# Design review: a minibinder against an Rrf2 family regulator

The starting design was a helical, 91-residue minibinder directed at an Rrf2 family transcriptional regulator from Candidatus Collierbacteria, or possibly one domain of that protein.

Target sequence: MVAVMALFDFTKKADYGLVMLAVLASKGKHKTVSVRELVDGKKLPRAFTAQIGKSLVEAGILGSKEGRGGGYFLIDDPSEVTLRQALTAIEGEIAPVGCVAGSMKTCPLDGNCGHQDLMSTLGTEMARVLEGYSLADLVK

Starting binder sequence: MSKKEKRIKELEEVRKKFLEFVEKHGDEKSPARAIVLFIAYQLLIRILKLLGFSDQVESLKSKSKSRTKKYVKEGVISEAQMKKYRKGINQ

All structures and binding effects described here came from a prediction model, not from laboratory tests.

The binder's second helix formed the middle of the interface. Its Ile35, Val36, Ile39, Ala40, Leu43 and Ile47 lay along a largely hydrophobic target surface that included Phe8, Phe10, Leu122, Val129 and Tyr133. Binder Arg33 and Arg46 formed salt bridges with target Asp15 and Glu125, respectively. The first helix reached target Phe8 and His115, while the fourth held the target's C-terminal stretch.

Each round mutated the best design so far, the incumbent, and was compared with it. All mutations were in the binder.

## Round 1: E10D+L50M

E10D+L50M decreased predicted affinity, so the starting design stayed. Binder Glu10 had rested against target His115, and Leu50 had grazed target Thr121. The mutations shortened the acid and made the hydrophobic side chain more flexible, but without a reliable pose neither could be blamed.

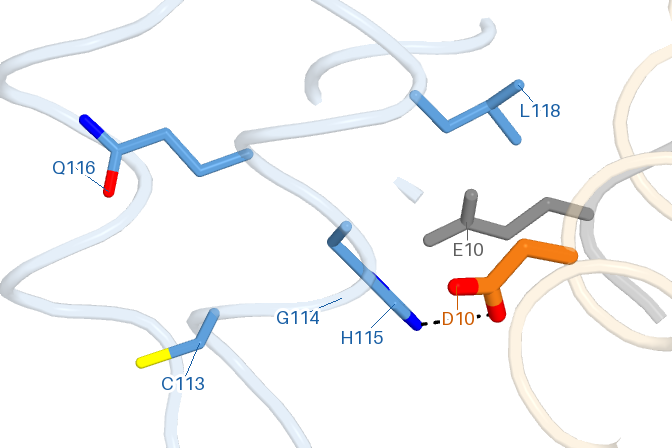
E10D near target His115 and Leu118, with the old side chain gray, the new one orange and target residues blue. The close-ups each come from a single predicted structure, whose polar contacts are dashed; the text goes by what most predictions agree on, which may be fewer bonds.

## Round 2: V22I

With V22I, predicted affinity rose sharply, giving a new incumbent. Neither side chain at this first-helix position touched the target consistently. Elsewhere, binder Arg7 gained target Met119, and Leu11 gained target Leu118 and Met119, while some packing by binder Val14, Ile35 and Val36 disappeared. The extra carbon may have acted indirectly, by changing how the first helix sat.

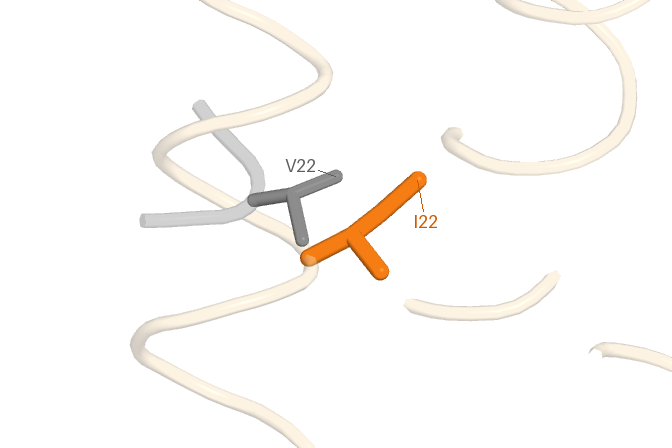
V22I, with no target residue near enough to be drawn.

## Round 3: I35H+Y85P

I35H+Y85P was predicted to destabilize the complex severely and was discarded. Binder Ile35 and Tyr85 had both packed against target Tyr133, and the variant could not be placed with confidence. Histidine brought polarity to that patch and proline could have disrupted the fourth helix, so either might have been responsible.

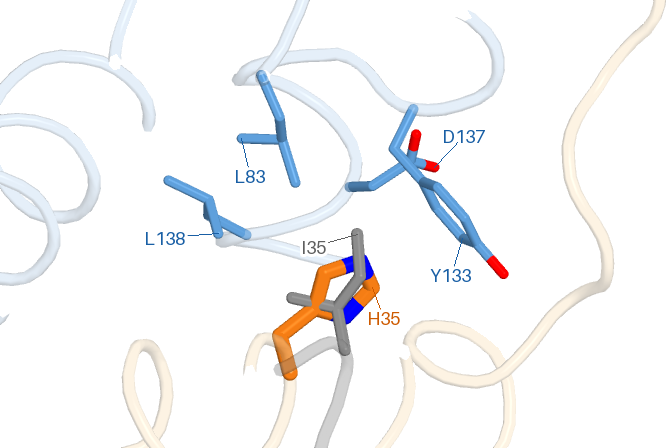
I35H beside target Leu83, Tyr133, Asp137 and Leu138.

## Round 4: E10V+L50V

Predicted affinity fell with E10V+L50V, and the incumbent stood. Binder Val10 kept the glutamate's contact with target Met119, but the shortened Val50 held target Thr121 without reaching Leu122. The contacts that binder Arg7 and Leu11 had gained in round 2 also vanished. Valine favors helices less than either original residue, which may have contributed.

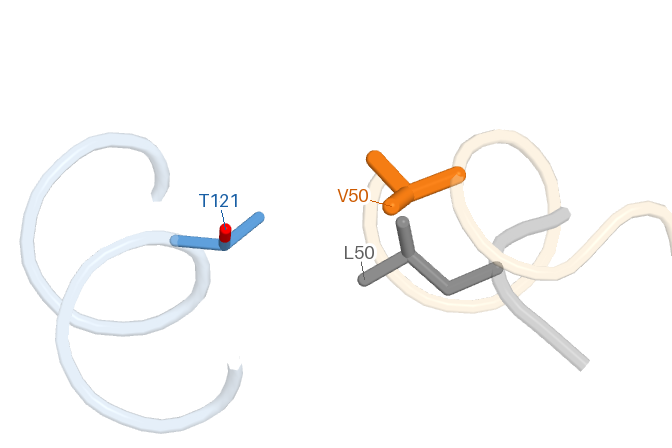
L50V near target Thr121, with the old binder laid onto the new pose.

## Round 5: R7S+F21Y

R7S+F21Y increased predicted affinity and became the incumbent. Binder Arg7 had leaned on target Met119, whereas Ser7 packed against target Leu118 and hydrogen-bonded to its backbone. Binder Tyr21 preserved the phenylalanine's packing on target Phe8 and Phe10, and Val14 picked up target Leu122. The serine's hydrogen bond was a plausible contributor, but the two mutations were never separated.

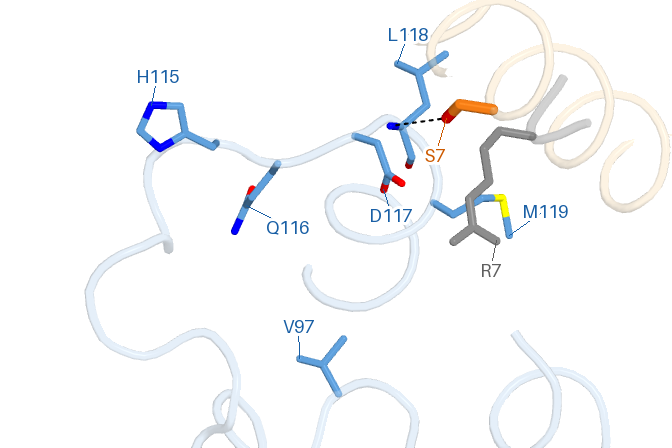
R7S among target His115, Asp117, Leu118 and Met119.

## Round 6: F18M

F18M left predicted affinity essentially unchanged and was not adopted. In the first helix, binder Phe18 had touched target Met5, Phe8 and Met126, while methionine retained only Phe8. Hydrophobic contact with that ring was apparently sufficient.

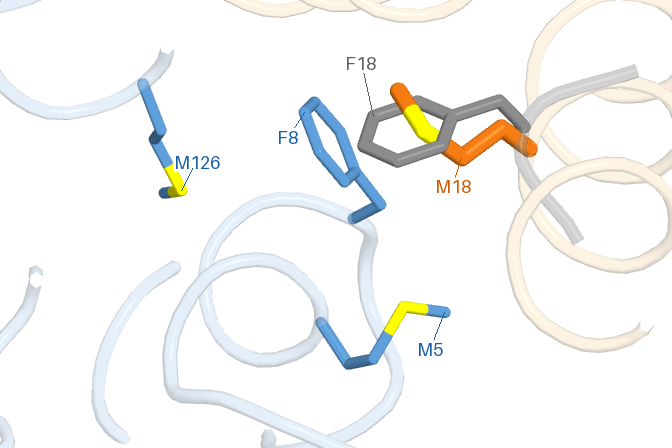
F18M facing target Met5, Phe8 and Met126.

## Round 7: E10Q+R33L

A steep fall in predicted affinity ruled out E10Q+R33L. Binder Glu10 had packed on target Met119, and Arg33 had lain against target Phe10 while pairing with Asp15. Leucine cannot form that salt bridge, making it the likelier cause, although both mutations removed a charge and no dependable pose emerged.

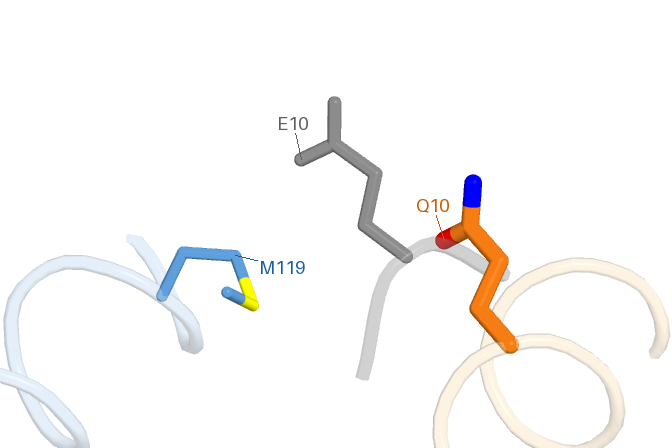
E10Q near target Met119, with the variant laid onto the earlier design's pose.

## Round 8: L50Q

L50Q was predicted to destabilize the complex and was dropped. Binder Leu50 had packed against target Thr121, but glutamine only brushed Thr121 and Leu118, and binder Ile39 lost target Leu130. This single mutation suggested that a polar amide was a poor substitute for leucine on this largely nonpolar stretch.

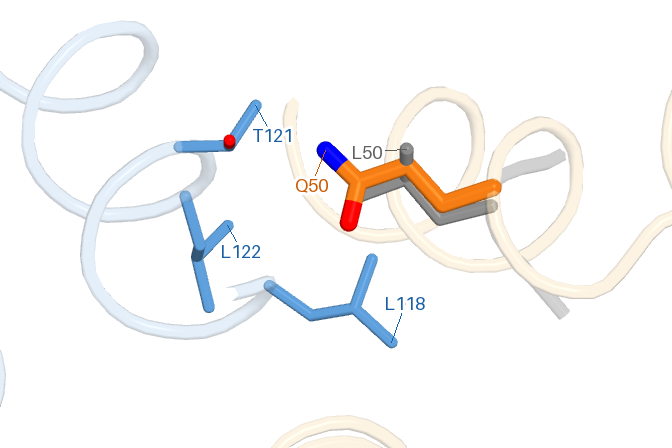
L50Q alongside target Leu118, Thr121 and Leu122.

## Round 9: S7M

Predicted affinity decreased greatly with S7M, so serine stayed. Methionine lacks the hydroxyl with which binder Ser7 could bond to the backbone of target Leu118, and the variant had no trustworthy pose. Because the long arginine had been accommodated earlier, bulk alone seemed an incomplete explanation, and polarity may have mattered.

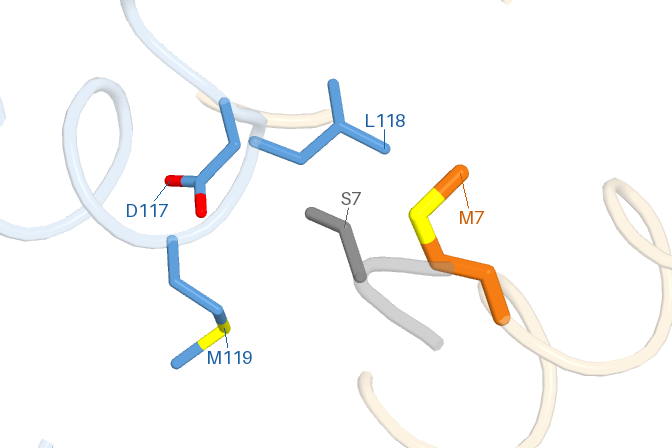
S7M near target Asp117, Leu118 and Met119, with the variant laid onto the earlier design's pose.

## Round 10: K17Y+Y21W

K17Y+Y21W made no appreciable difference to predicted affinity, and the incumbent remained. Binder Tyr17 kept the lysine's contact with target Met5 and added packing and a backbone hydrogen bond at Phe8. Binder Trp21 kept target Phe8 but lost Phe10, while Val14 and Phe18 also shed contacts. Gains and losses may have cancelled.

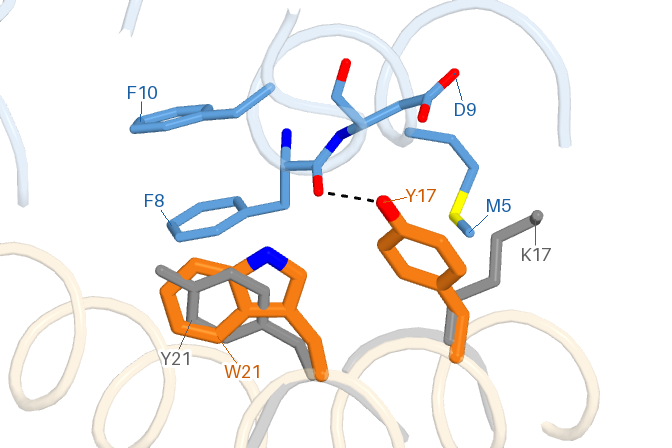
K17Y+Y21W around target Met5, Phe8, Asp9 and Phe10.

## Round 11: F18Y+L43P

F18Y+L43P lowered predicted affinity drastically and was rejected. Binder Phe18 and Leu43 had both packed on target Phe8 and Met126, with Leu43 also reaching Val129. No confident pose was found. A proline in the middle of the main binding helix was the stronger suspect, though the tyrosine's added hydroxyl could not be excluded.

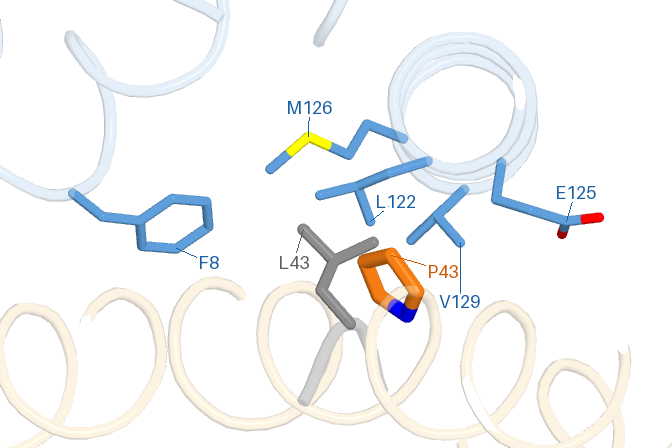
L43P near target Phe8, Met126 and Val129, with the variant laid onto the earlier design's pose.

## Round 12: A40F+I47E

The pair A40F+I47E was predicted to destabilize the complex and was set aside. Binder Ala40 had sat against target Phe8, whereas the much larger phenylalanine met Phe10 instead. Binder Glu47 still touched target Leu122, but placed a charge against a hydrocarbon side chain. Either crowding or that mismatch could explain the result, and several first-helix contacts were lost too.

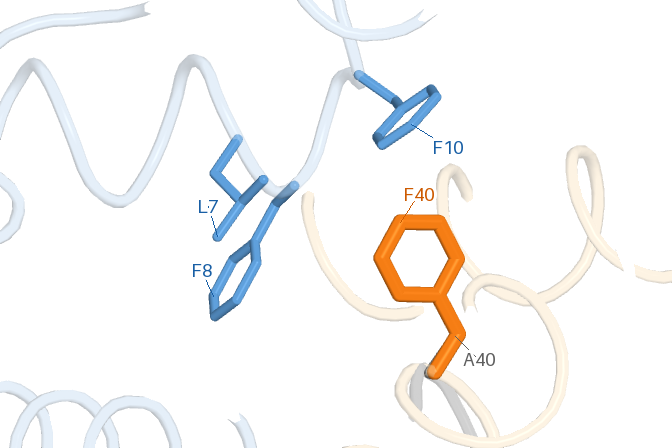
A40F beside target Leu7, Phe8 and Phe10.

## Round 13: F18H+I35F

Predicted affinity decreased with F18H+I35F, leaving the incumbent in place. Binder His18 kept target Phe8 but exchanged Met5 and Met126 for Phe10. Binder Phe35 added target Leu83 and Leu138 to the isoleucine's contacts, while Ala32 lost Leu138 and Ile39 lost Phe8. The larger ring may have displaced its neighbors, or histidine may have been too polar.

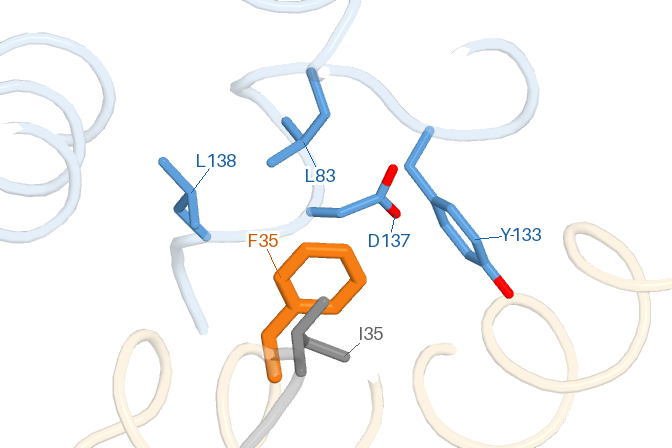
I35F among target Leu83, Tyr133, Asp137 and Leu138.

## Round 14: Y21K

On its own, Y21K reduced predicted affinity and was not kept. Binder Tyr21 had packed against target Phe8 and Phe10, but lysine merely skimmed them and Asp9. The nearby acid apparently could not compensate for the lost aromatic packing.

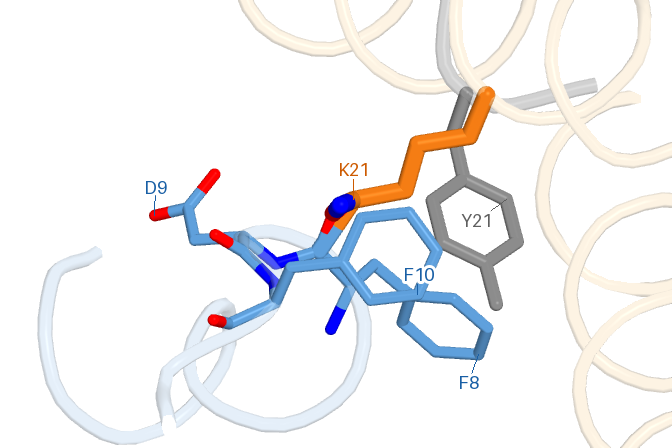
Y21K next to target Phe8, Asp9 and Phe10.

## Round 15: K84W

K84W caused a large drop in predicted affinity and was discarded. From the fourth helix, binder Lys84 had hydrogen-bonded to the backbone of target Gly132, packed along Tyr133 and formed a salt bridge with Asp137. A rigid, uncharged tryptophan cannot reproduce that combination, which probably explained the absence of a reliable pose.

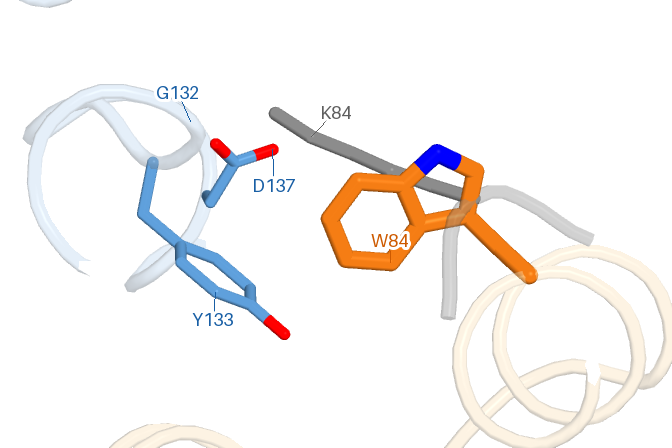
K84W near target Gly132, Tyr133 and Asp137.

## Round 16: V36K+R46I

V36K+R46I was predicted to stabilize the complex and took over as incumbent. At binder position 36, packing on target Phe8 and Phe10 gave way to a salt bridge with Asp15, already the partner of binder Arg33. Binder Ile46 gave up the arginine's salt bridge with target Glu125 but still packed against it. Stronger charge pairing at Asp15 may have helped, as may removing an arginine that had sometimes lain near target Arg128. Neither mutation was tested alone.

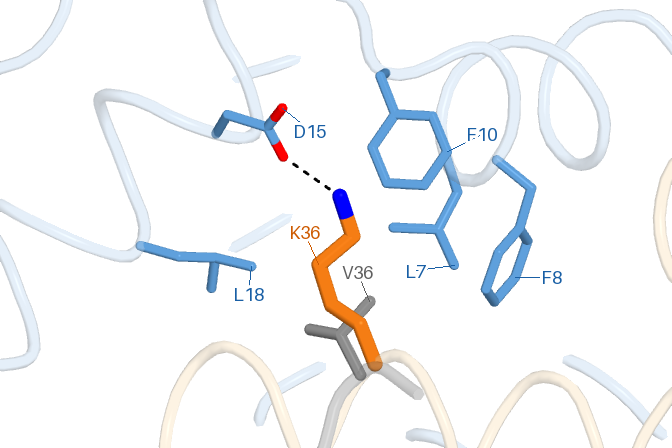
V36K near target Phe8, Phe10 and Asp15.

## Round 17: V14M+P31H

Predicted affinity fell markedly with V14M+P31H, which was rejected. Binder Met14 kept target Met5 but traded Met1 for Leu122. Binder His31 retained the proline's packing on target Val139 and Lys140 and added a hydrogen bond to the Asp137 backbone. However, the pose shifted, separating binder Lys17 from target Asp9 and Ile47 from target Leu122. The longer methionine may have competed with Ile47 for space.

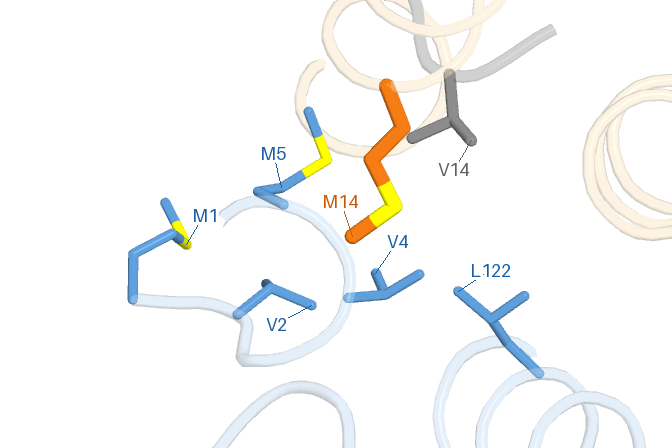
V14M among target Met1, Val4, Met5 and Leu122.

## Round 18: K4R

Predicted affinity held steady with K4R, and the incumbent was retained. Binder Lys4 had no persistent target contact, and arginine only grazed target His115 and Leu118, consistent with a peripheral position that accepted either positive side chain.

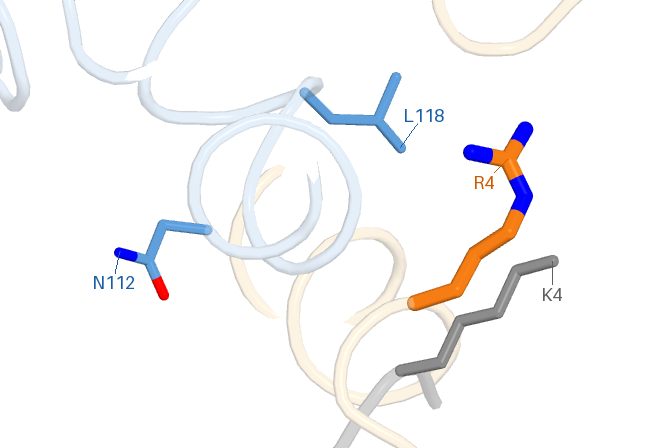
K4R near target Asn112 and Leu118.

## Round 19: K6R+P31H

K6R+P31H decreased predicted affinity and was not carried forward. Neither residue at binder position 6 engaged the target steadily. Binder His31 again bonded to the backbone of target Asp137 and now also touched Leu138, but binder Ile35, Ile39 and Gln42 lost packing on target Leu83, Val129 and Tyr133, respectively. Both P31H variants fared worse, suggesting that proline suited the start of the second helix, although P31H was never isolated.

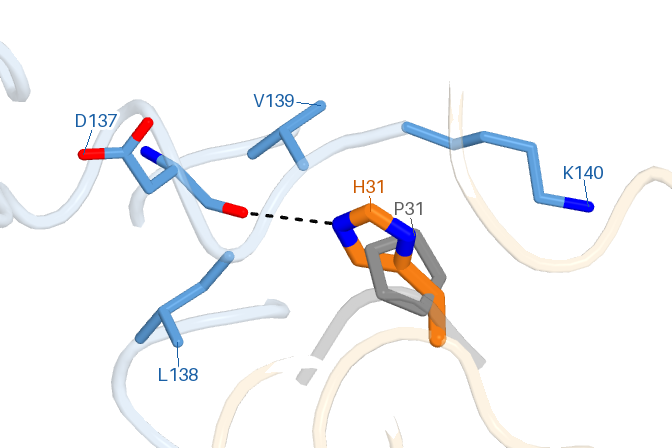
P31H beside target Asp137, Leu138, Val139 and Lys140.

## The final design

The best design came from round 16 and carried R7S+F21Y+V22I+V36K+R46I. Its predicted affinity was far higher than that of the starting design, and its interface was modelled with confidence.

Final binder sequence: MSKKEKSIKELEEVRKKFLEYIEKHGDEKSPARAIKLFIAYQLLIIILKLLGFSDQVESLKSKSKSRTKKYVKEGVISEAQMKKYRKGINQ

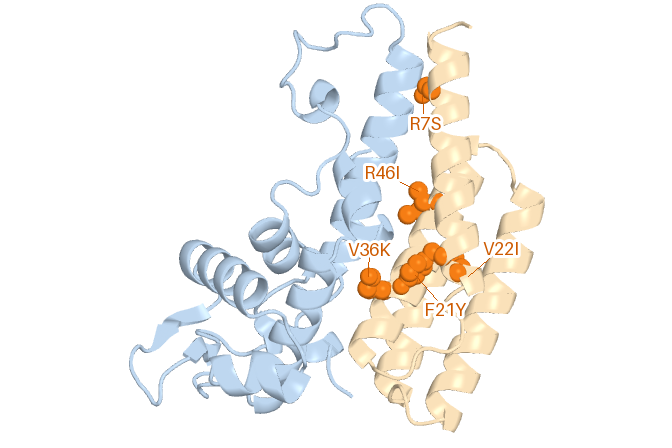
The final complex, with the target pale blue, the binder pale orange and side chains that differ from the start as orange spheres.

## What this target wants from a binder

The predictions favored an intact second helix with a hydrophobic face. Binder Ile35, Ile39, Ala40, Leu43, Ile47 and Leu50 covered target Phe8 and the stretch from Leu118 to Tyr133, with Gln42 hydrogen-bonding to Tyr133. Around target Phe8, the models preferred an aromatic residue at binder position 21 and accepted phenylalanine or methionine at 18.

Positive charge was favored opposite the target's aspartates, with binder Arg33 and Lys36 at Asp15 and Lys84 at Asp137. The salt bridge to target Glu125 appeared dispensable. Serine was preferred to methionine at binder position 7, although in the final model it packed on target His115 without its earlier hydrogen bond. Isoleucine at binder position 22 gave a large predicted gain without steady target contact, so positions outside the interface deserve attention.

The predictions argued directly against methionine at 7, lysine at 21, glutamine at 50 and tryptophan at 84. Paired mutations gave less certain warnings against prolines within helices, extra bulk at 14, 35 or 40, a charge at 47, and replacing Glu10, Pro31 or Arg33. New contacts at a mutated position often came with losses elsewhere, and the predictions favored designs that preserved the fit of the whole interface.